Recognition of a RelE/ParE family toxin by a nanobody

A protein surface that mixes hydrocarbon, charge and exposed backbone poses a problem of compensation: a binder that covers the nonpolar parts also takes water from the polar groups beside them, and must offer those groups something in return. The target here, a type II toxin-antitoxin system RelE/ParE family toxin from Actinomycetota, presents such a surface, with a strand lying beside helices rich in hydrophobic and acidic side chains.

The target sequence is: MTERRDVRVSAQFFEDLDRQLDTERGHNGEPSAIDFQSIELIEIVEWFATDFDSLPPVFDGRSDYRVLIKNGILVRAMRVVGVLASDGAIELVGLDLDLRMGWD

The starting nanobody (VHH) is: EVQLVESGGGLVQAGGSLRLFCAASGFTLSSYNVAWLRQAPGKRREWVAMINTDGDPSYADSVKDRFTISRDNAKNTVSLQMNSLKPEDTAIYFCAANAIDRSGWTSTDLHWGQGTQVTVSS

Co-folded model of the target and the binder:
Amino acid sequence: MTERRDVRVSAQFFEDLDRQLDTERGHNGEPSAIDFQSIELIEIVEWFATDFDSLPPVFDGRSDYRVLIKNGILVRAMRVVGVLASDGAIELVGLDLDLRMGWD
Amino acid sequence: EVQLVESGGGLVQAGGSLRLFCAASGFTLSSYNVAWLRQAPGKRREWVAMINTDGDPSYADSVKDRFTISRDNAKNTVSLQMNSLKPEDTAIYFCAANAIDRSGWTSTDLHWGQGTQVTVSS
């Protein structure tokens, strides 16, 4: 039975987020960075806290960096990288968003 | 003990009103952005509303003008007033509190409850 791990969110993750979403909600309903943090991060944390060992590795030959690719609540899709730290916690270190919802 | 607990759900006829509450114990909501989300059976989880630490609300288009989010920092609660309810508002409603300070952010800075059921009959 997989035990729940603590999850930390790195400064790099938040820098990635701020680079991809504005501080204010967009005119066309685009989420703000705070919307993402308040809403989407909930499910991201659950995935890494409970299912880290089931996520695909990022690098051949090592299992400490793993990636979550999923559809979002507010965004079309996301790619999140987490790393298993020596204290057993997961650190979220990378975020790429696909924001093409309603915009062609 | 740190807890976030939703209450106020129930069965109501279409056109009716309900008020949901989100109450925190063991921590202070004044430092948190608080969101309401909902999930209907067989549907994706949907953001409903959020209120920031300054008290500024935001709403999903589907509930705008019908729902009002507010916070009461003295009572350590956030509430969601739901008016003109429709059967499509039927869902489990969750509140989530997320710390605004990003420095050293961990999963202990994110709190959520078990949800409260809202059922709107036609």

All structures and binding outcomes described here come from computation, not measurement. Residues are numbered sequentially along each chain, without an antibody numbering scheme.

At the start, the binder's third complementarity-determining region (CDR3) pairs with the target strand at Val7 and Val9 and reaches onto the helices, while CDR2 and the framework rest against target Ser38, Ile39, Ile42 and Leu74. Each variant is made from the incumbent, the best design so far, and compared with it. Substitutions are always in the binder, and are carried forward only where stated.

Tyr59 to Phe removes a hydroxyl from a CDR2 residue that has no lasting contact with the target. The variant scores level with the starting design. Phenylalanine makes no lasting contact either, so the interface probably has no use for the hydroxyl.

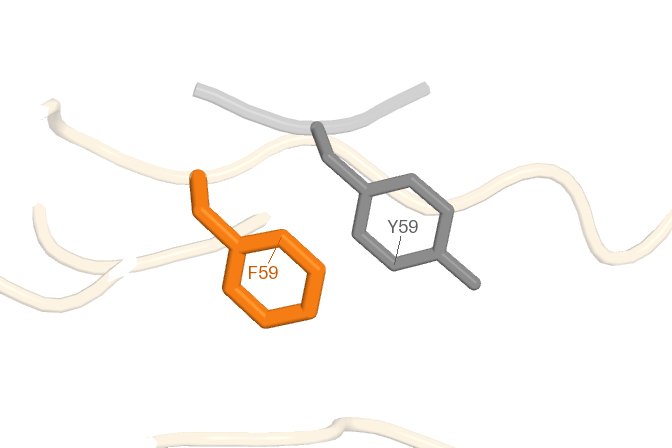
Tyr59 to Phe, with the old side chain gray and the new one orange; target residues, blue in the close-ups, are too distant to appear here. Here and below, any dashes link polar atoms that lie close in one sampled model; some don't hold up in repeat predictions, and the text doesn't count them.

Ser107 to Pro alters a CDR3 residue that lies against target Val7, pairs with it backbone to backbone, and makes a further hydrogen bond to its main chain. Predicted affinity is far lower, and the model finds no reliable placement for the binder. Proline lacks an amide hydrogen and restricts the backbone, which probably prevents strand pairing.

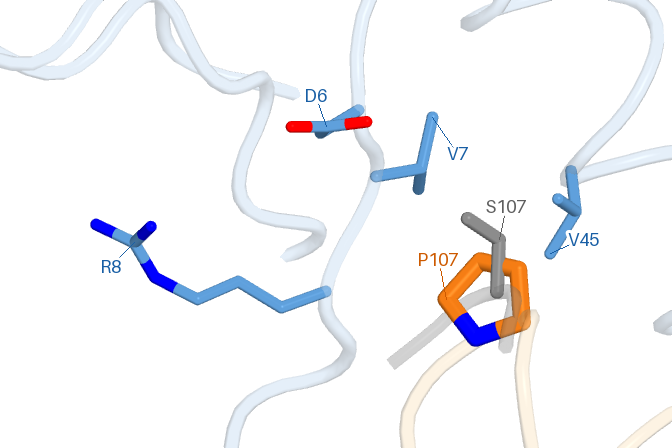
Ser107 to Pro, with target Asp6, Val7, Arg8 and Val45.

Ala99 to Lys and Thr108 to Lys come together in CDR3. The alanine backbone hydrogen-bonds to target Gln37, while the threonine has no regular partner. This variant scores above the starting design and becomes the incumbent. Lys99 only grazes Gln37, and Lys108 forms a salt bridge with target Asp6. Positive charge may suit this acidic target, but the comparison cannot assign the gain to either lysine.

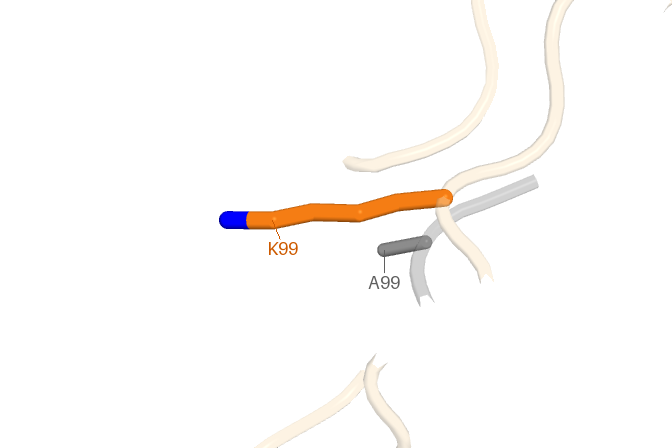
Ala99 to Lys, with no target residue near enough to be drawn.

Thr106 to Asn and Ser107 to Arg change the residues facing target Arg8 and Val7, respectively. By the model, the variant is less likely to bind. Asn106 still meets Arg8, and Arg107 keeps the backbone pairing and adds a salt bridge to target Asp6. However, serine's extra hydrogen bond is gone, the new charge lies near target Arg4, and binder Leu110 leaves target Val45. These costs may outweigh the bridge and some new CDR2 contacts, though the two substitutions are not separated.

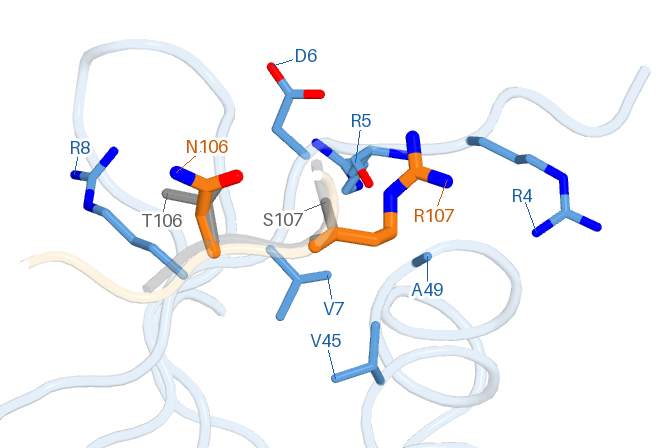
Thr106 to Asn and Ser107 to Arg, with target Arg4 through Arg8, Val45 and Ala49.

Arg102 to Lys keeps the charge of a CDR3 residue that rests on target Phe14, forms a salt bridge with Asp18 and hydrogen-bonds to Gln37. The variant scores below the incumbent. Lysine retains the Phe14 and Asp18 contacts but loses the bond to Gln37, and binder Trp105 and Ser107 also shed contacts. Arginine's broad guanidinium group seems able to serve both polar partners in a way that an amine cannot.

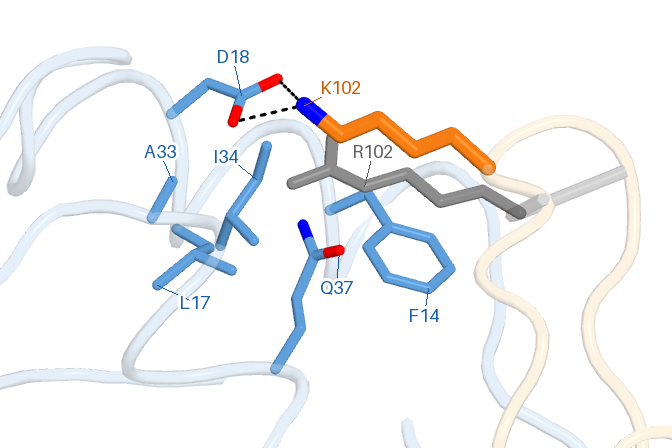
Arg102 to Lys, with target residues including Phe14, Asp18 and Gln37.

Arg102 to Val offers the same partners a short, branched hydrocarbon. Predicted affinity is much lower, and no dependable complex emerges. Valine presumably lacks both the reach and the polarity required.

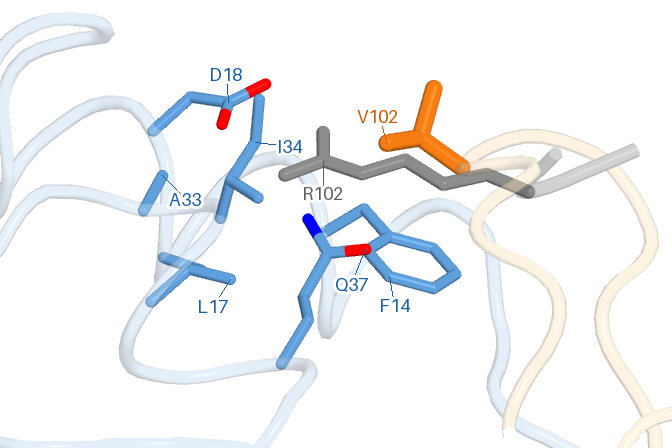
Arg102 to Val, near target Phe14, Asp18 and Gln37.

Ala96 to Gly removes a methyl group at the base of CDR3, where the binder just brushes target Ile42. Predicted affinity is essentially unchanged. Glycine keeps the same marginal contact, suggesting that the methyl contributes little.

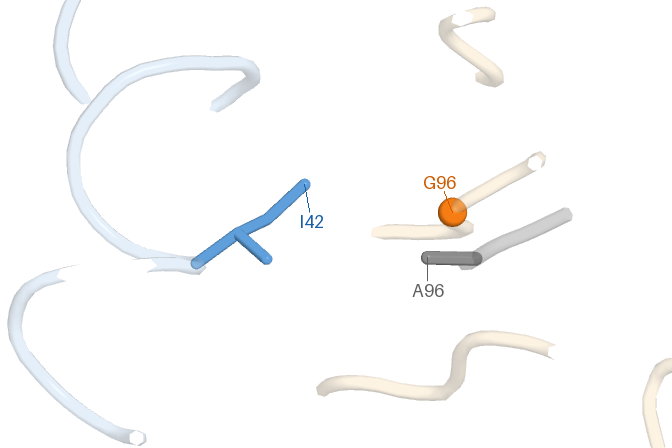
Ala96 to Gly, with target Ile42.

Arg102 to Tyr puts an aromatic ring and a hydroxyl where arginine meets target Phe14, Asp18 and Gln37. The variant scores far below the incumbent and has no well-defined binding geometry. A neutral hydrogen-bond donor is apparently no replacement for the flexible cation.

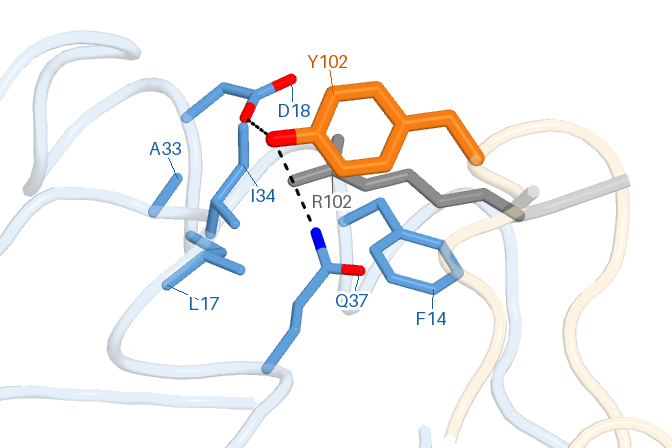
Arg102 to Tyr, beside target Phe14, Asp18 and Gln37.

Asn98 to Glu and Trp105 to Ser alter separate parts of CDR3. The asparagine hydrogen-bonds to the backbone of target Gln37; the tryptophan pairs with the backbone of target Val9 and lies among Val9, Phe14, Leu41 and Val45. The model rates this variant much less likely to bind and cannot place it with confidence. Losing the large indole is a plausible cause, but adding an acid near an acidic surface could also contribute.

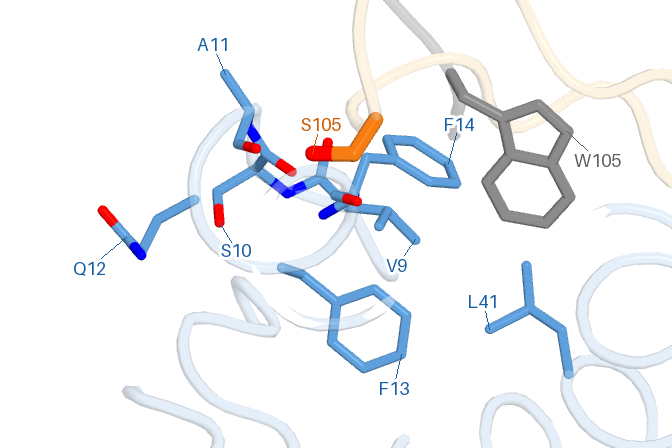
Trp105 to Ser, laid onto the earlier design's pose, with target Val9 through Phe14 and Leu41.

Asn98 to Gly deletes the side chain that bonds to the backbone of target Gln37. The variant scores about the same as the incumbent. Glycine has no persistent target contact, so that hydrogen bond appears dispensable.

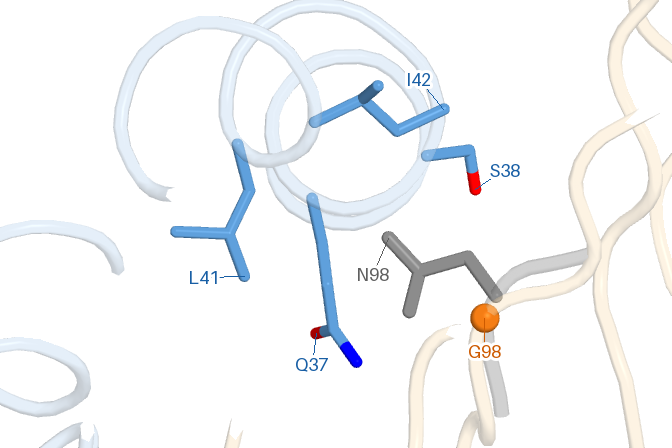
Asn98 to Gly, with target Gln37, Ser38, Leu41 and Ile42.

Lys108 to Ser replaces the salt-bridge partner of target Asp6. Predicted affinity holds steady, although serine finds no partner. An exposed ion pair often gains little over hydration, and this result argues against crediting the bridge for the earlier gain from the two lysines. The incumbent keeps Lys108.

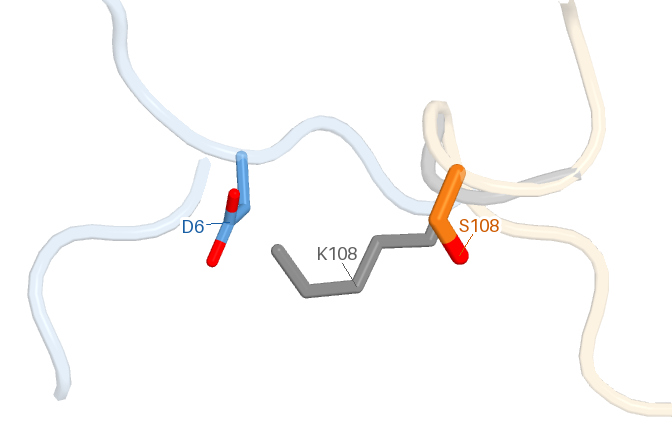
Lys108 to Ser, with target Asp6.

Met50 to Glu and Asp56 to Ser move a negative charge within CDR2. The methionine lies against target Ser38 and Ile39, and the aspartate skims target Arg25. By the model, binding is about as likely as before. Glu50 stays against Ile39, hydrogen-bonds to Ser38 and forms a salt bridge with Arg25, but sits near the like charge of target Asp35. Ser56 makes no stable contact, and binder Trp105 loses its backbone bond to target Val9 and its contact with Phe14. Gains and losses may cancel.

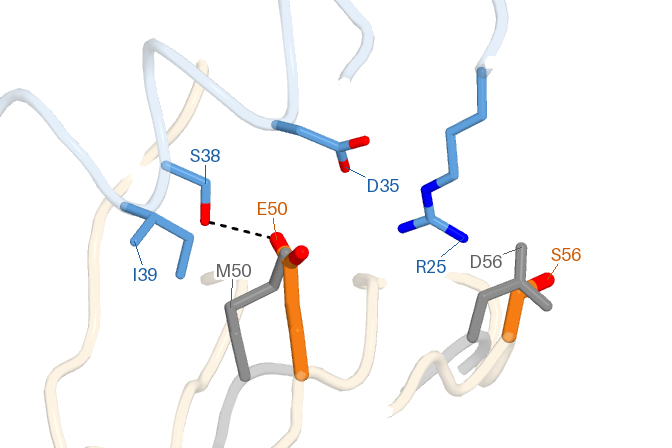
Met50 to Glu and Asp56 to Ser, with target Arg25, Asp35, Ser38 and Ile39.

Ala96 to Tyr greatly enlarges a residue that scarcely reaches target Ile42. The variant scores on a par with the incumbent. The ring does settle against Ile42, but the position seems largely indifferent to size.

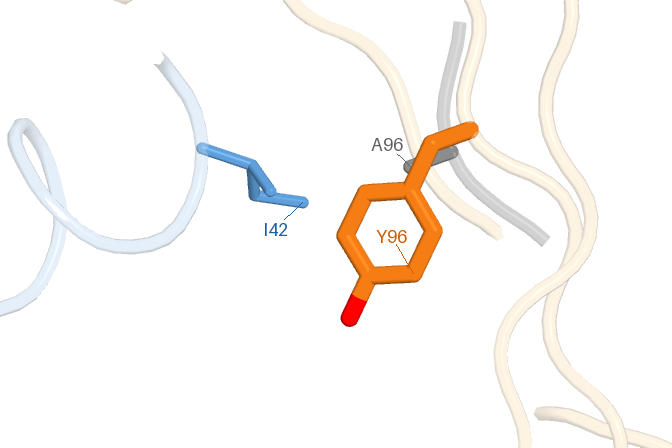
Ala96 to Tyr, with target Ile42.

Ala96 to Val and Arg102 to Gly change both that light contact with target Ile42 and the side chain that engages target Phe14, Asp18 and Gln37. Predicted affinity is far lower, with no trustworthy arrangement of the complex. Since position 96 tolerates glycine and tyrosine, loss of the arginine is the likelier cause, although it is not isolated here.

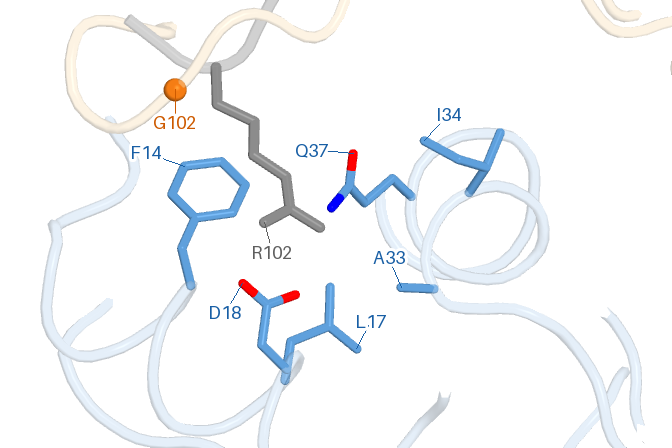
Arg102 to Gly, with target residues including Phe14, Asp18 and Gln37.

Arg102 to Trp presents the largest aromatic side chain to target Phe14, Asp18 and Gln37. The variant is far less likely to bind, by the model, and its position on the target is uncertain. Extra nonpolar area apparently cannot make up for the lost polar interactions.

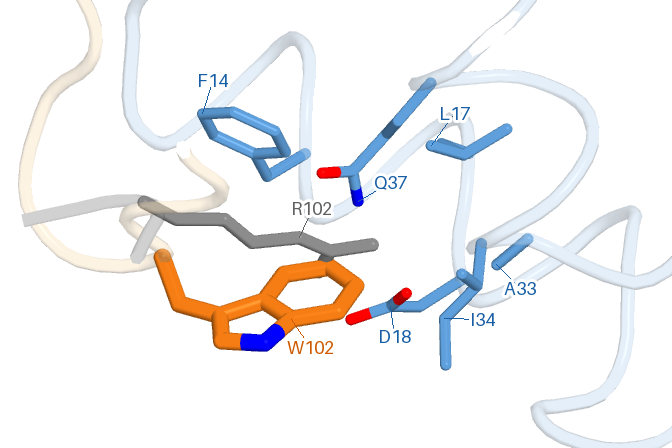
Arg102 to Trp, near target Phe14, Asp18 and Gln37.

Pro57 to Thr changes a CDR2 residue in glancing contact with target Arg25. Predicted affinity is higher, and Thr57 joins the two lysines in the incumbent. Threonine touches Arg25 just as lightly, while binder Ile100 gains contact with target Ile34 and binder Ser58 loses a hydrogen bond to Arg25. A freer backbone may help, but the contacts do not clearly explain the gain.

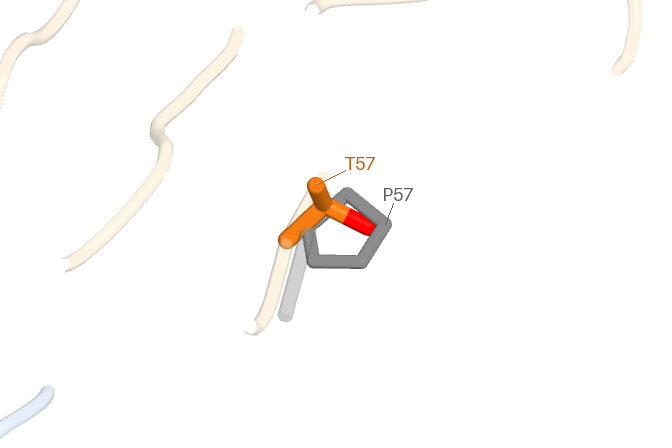
Pro57 to Thr, with no target residue near enough to be drawn.

Asn98 to Phe exchanges the amide that bonds to the backbone of target Gln37 for a nonpolar ring. The variant scores above the incumbent and replaces it. Phe98 lies against target Ser38 and Ile42. In the framework, binder Leu37 now meets target Ile42, binder Arg44 forms a salt bridge with target Asp51, and the backbone of binder Trp47 bonds to target Glu43. Binder Asn33 and Arg45 give up their contacts with target Ser38 and Glu43, respectively. Covering the helix, with the adjustments that follow, is probably worth more than a dispensable hydrogen bond.

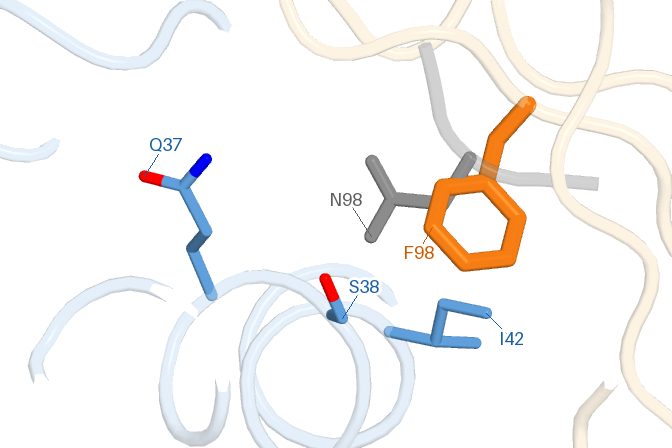
Asn98 to Phe, with target Gln37, Ser38 and Ile42.

Ser58 to Lys introduces a long cation where CDR2 lightly touches target Ile39. Predicted affinity is much lower. Lysine rests against Ile39, binder Met50 gains contact with target Ser38, and binder Asp56 pairs with target Arg25, while binder Trp112 loses a hydrogen bond to target Glu46. These changes do not readily account for so large a drop.

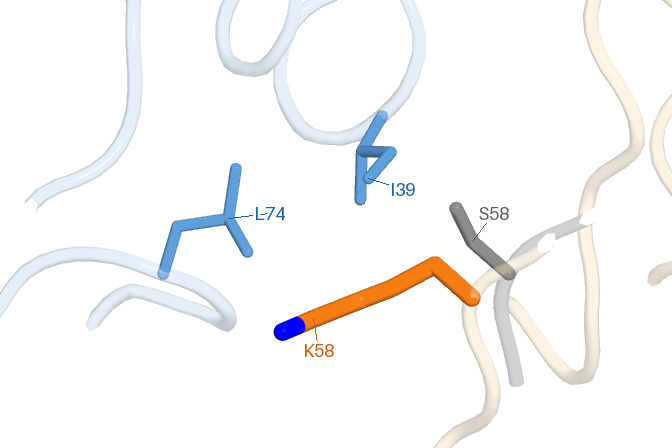
Ser58 to Lys, with target Ile39 and Leu74.

Arg102 to Ile substitutes a branched hydrocarbon for the partner of target Phe14, Asp18 and Gln37. The variant scores far below the incumbent, and the model settles on no convincing complex. As with the other uncharged replacements, the inability to pair with Asp18 is a likely reason.

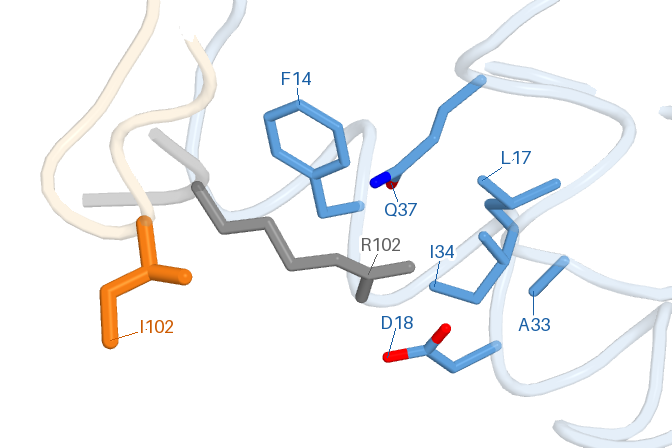
Arg102 to Ile, laid onto the earlier design's pose, near target Phe14, Asp18 and Gln37.

The best design overall carries Pro57 to Thr, Asn98 to Phe, Ala99 to Lys and Thr108 to Lys. It scores far above the start, and its interface is predicted with moderate confidence.

Its sequence is: EVQLVESGGGLVQAGGSLRLFCAASGFTLSSYNVAWLRQAPGKRREWVAMINTDGDTSYADSVKDRFTISRDNAKNTVSLQMNSLKPEDTAIYFCAAFKIDRSGWTSKDLHWGQGTQVTVSS

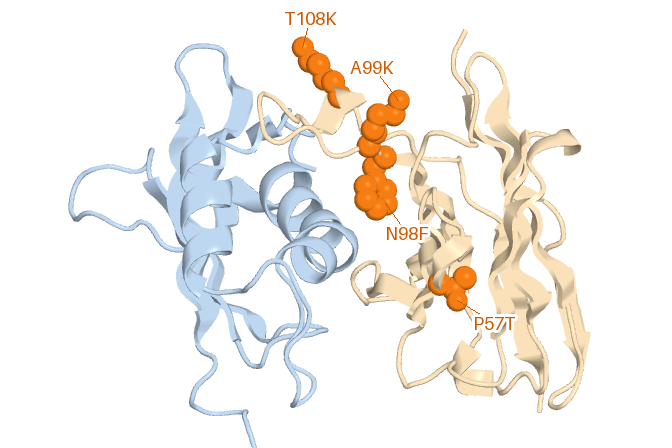
The whole final complex, with the target pale blue, the binder pale orange and the side chains that differ from the start as orange spheres.

The predictions favor, most clearly, arginine at binder position 102, against target Phe14, Asp18 and Gln37. Lysine is poorer there, and every uncharged replacement tried is far poorer. They also favor keeping the CDR3 segment that pairs with target Val7 and Val9, with serine at 107 and probably tryptophan at 105, although the latter is changed only alongside another substitution. Around target Ile42 they favor phenylalanine at 98, which joins binder Leu37, Leu110 and Trp112 in a hydrophobic cover. Threonine is preferred to proline at 57, and the lysines at 99 and 108 help when introduced together, though the salt bridge from 108 appears optional. Positions 59 and 96 allow some latitude. The changes to avoid, by the model, are loss of Arg102, proline at 107, lysine at 58, and the combinations of Asn106 with Arg107 and Glu98 with Ser105.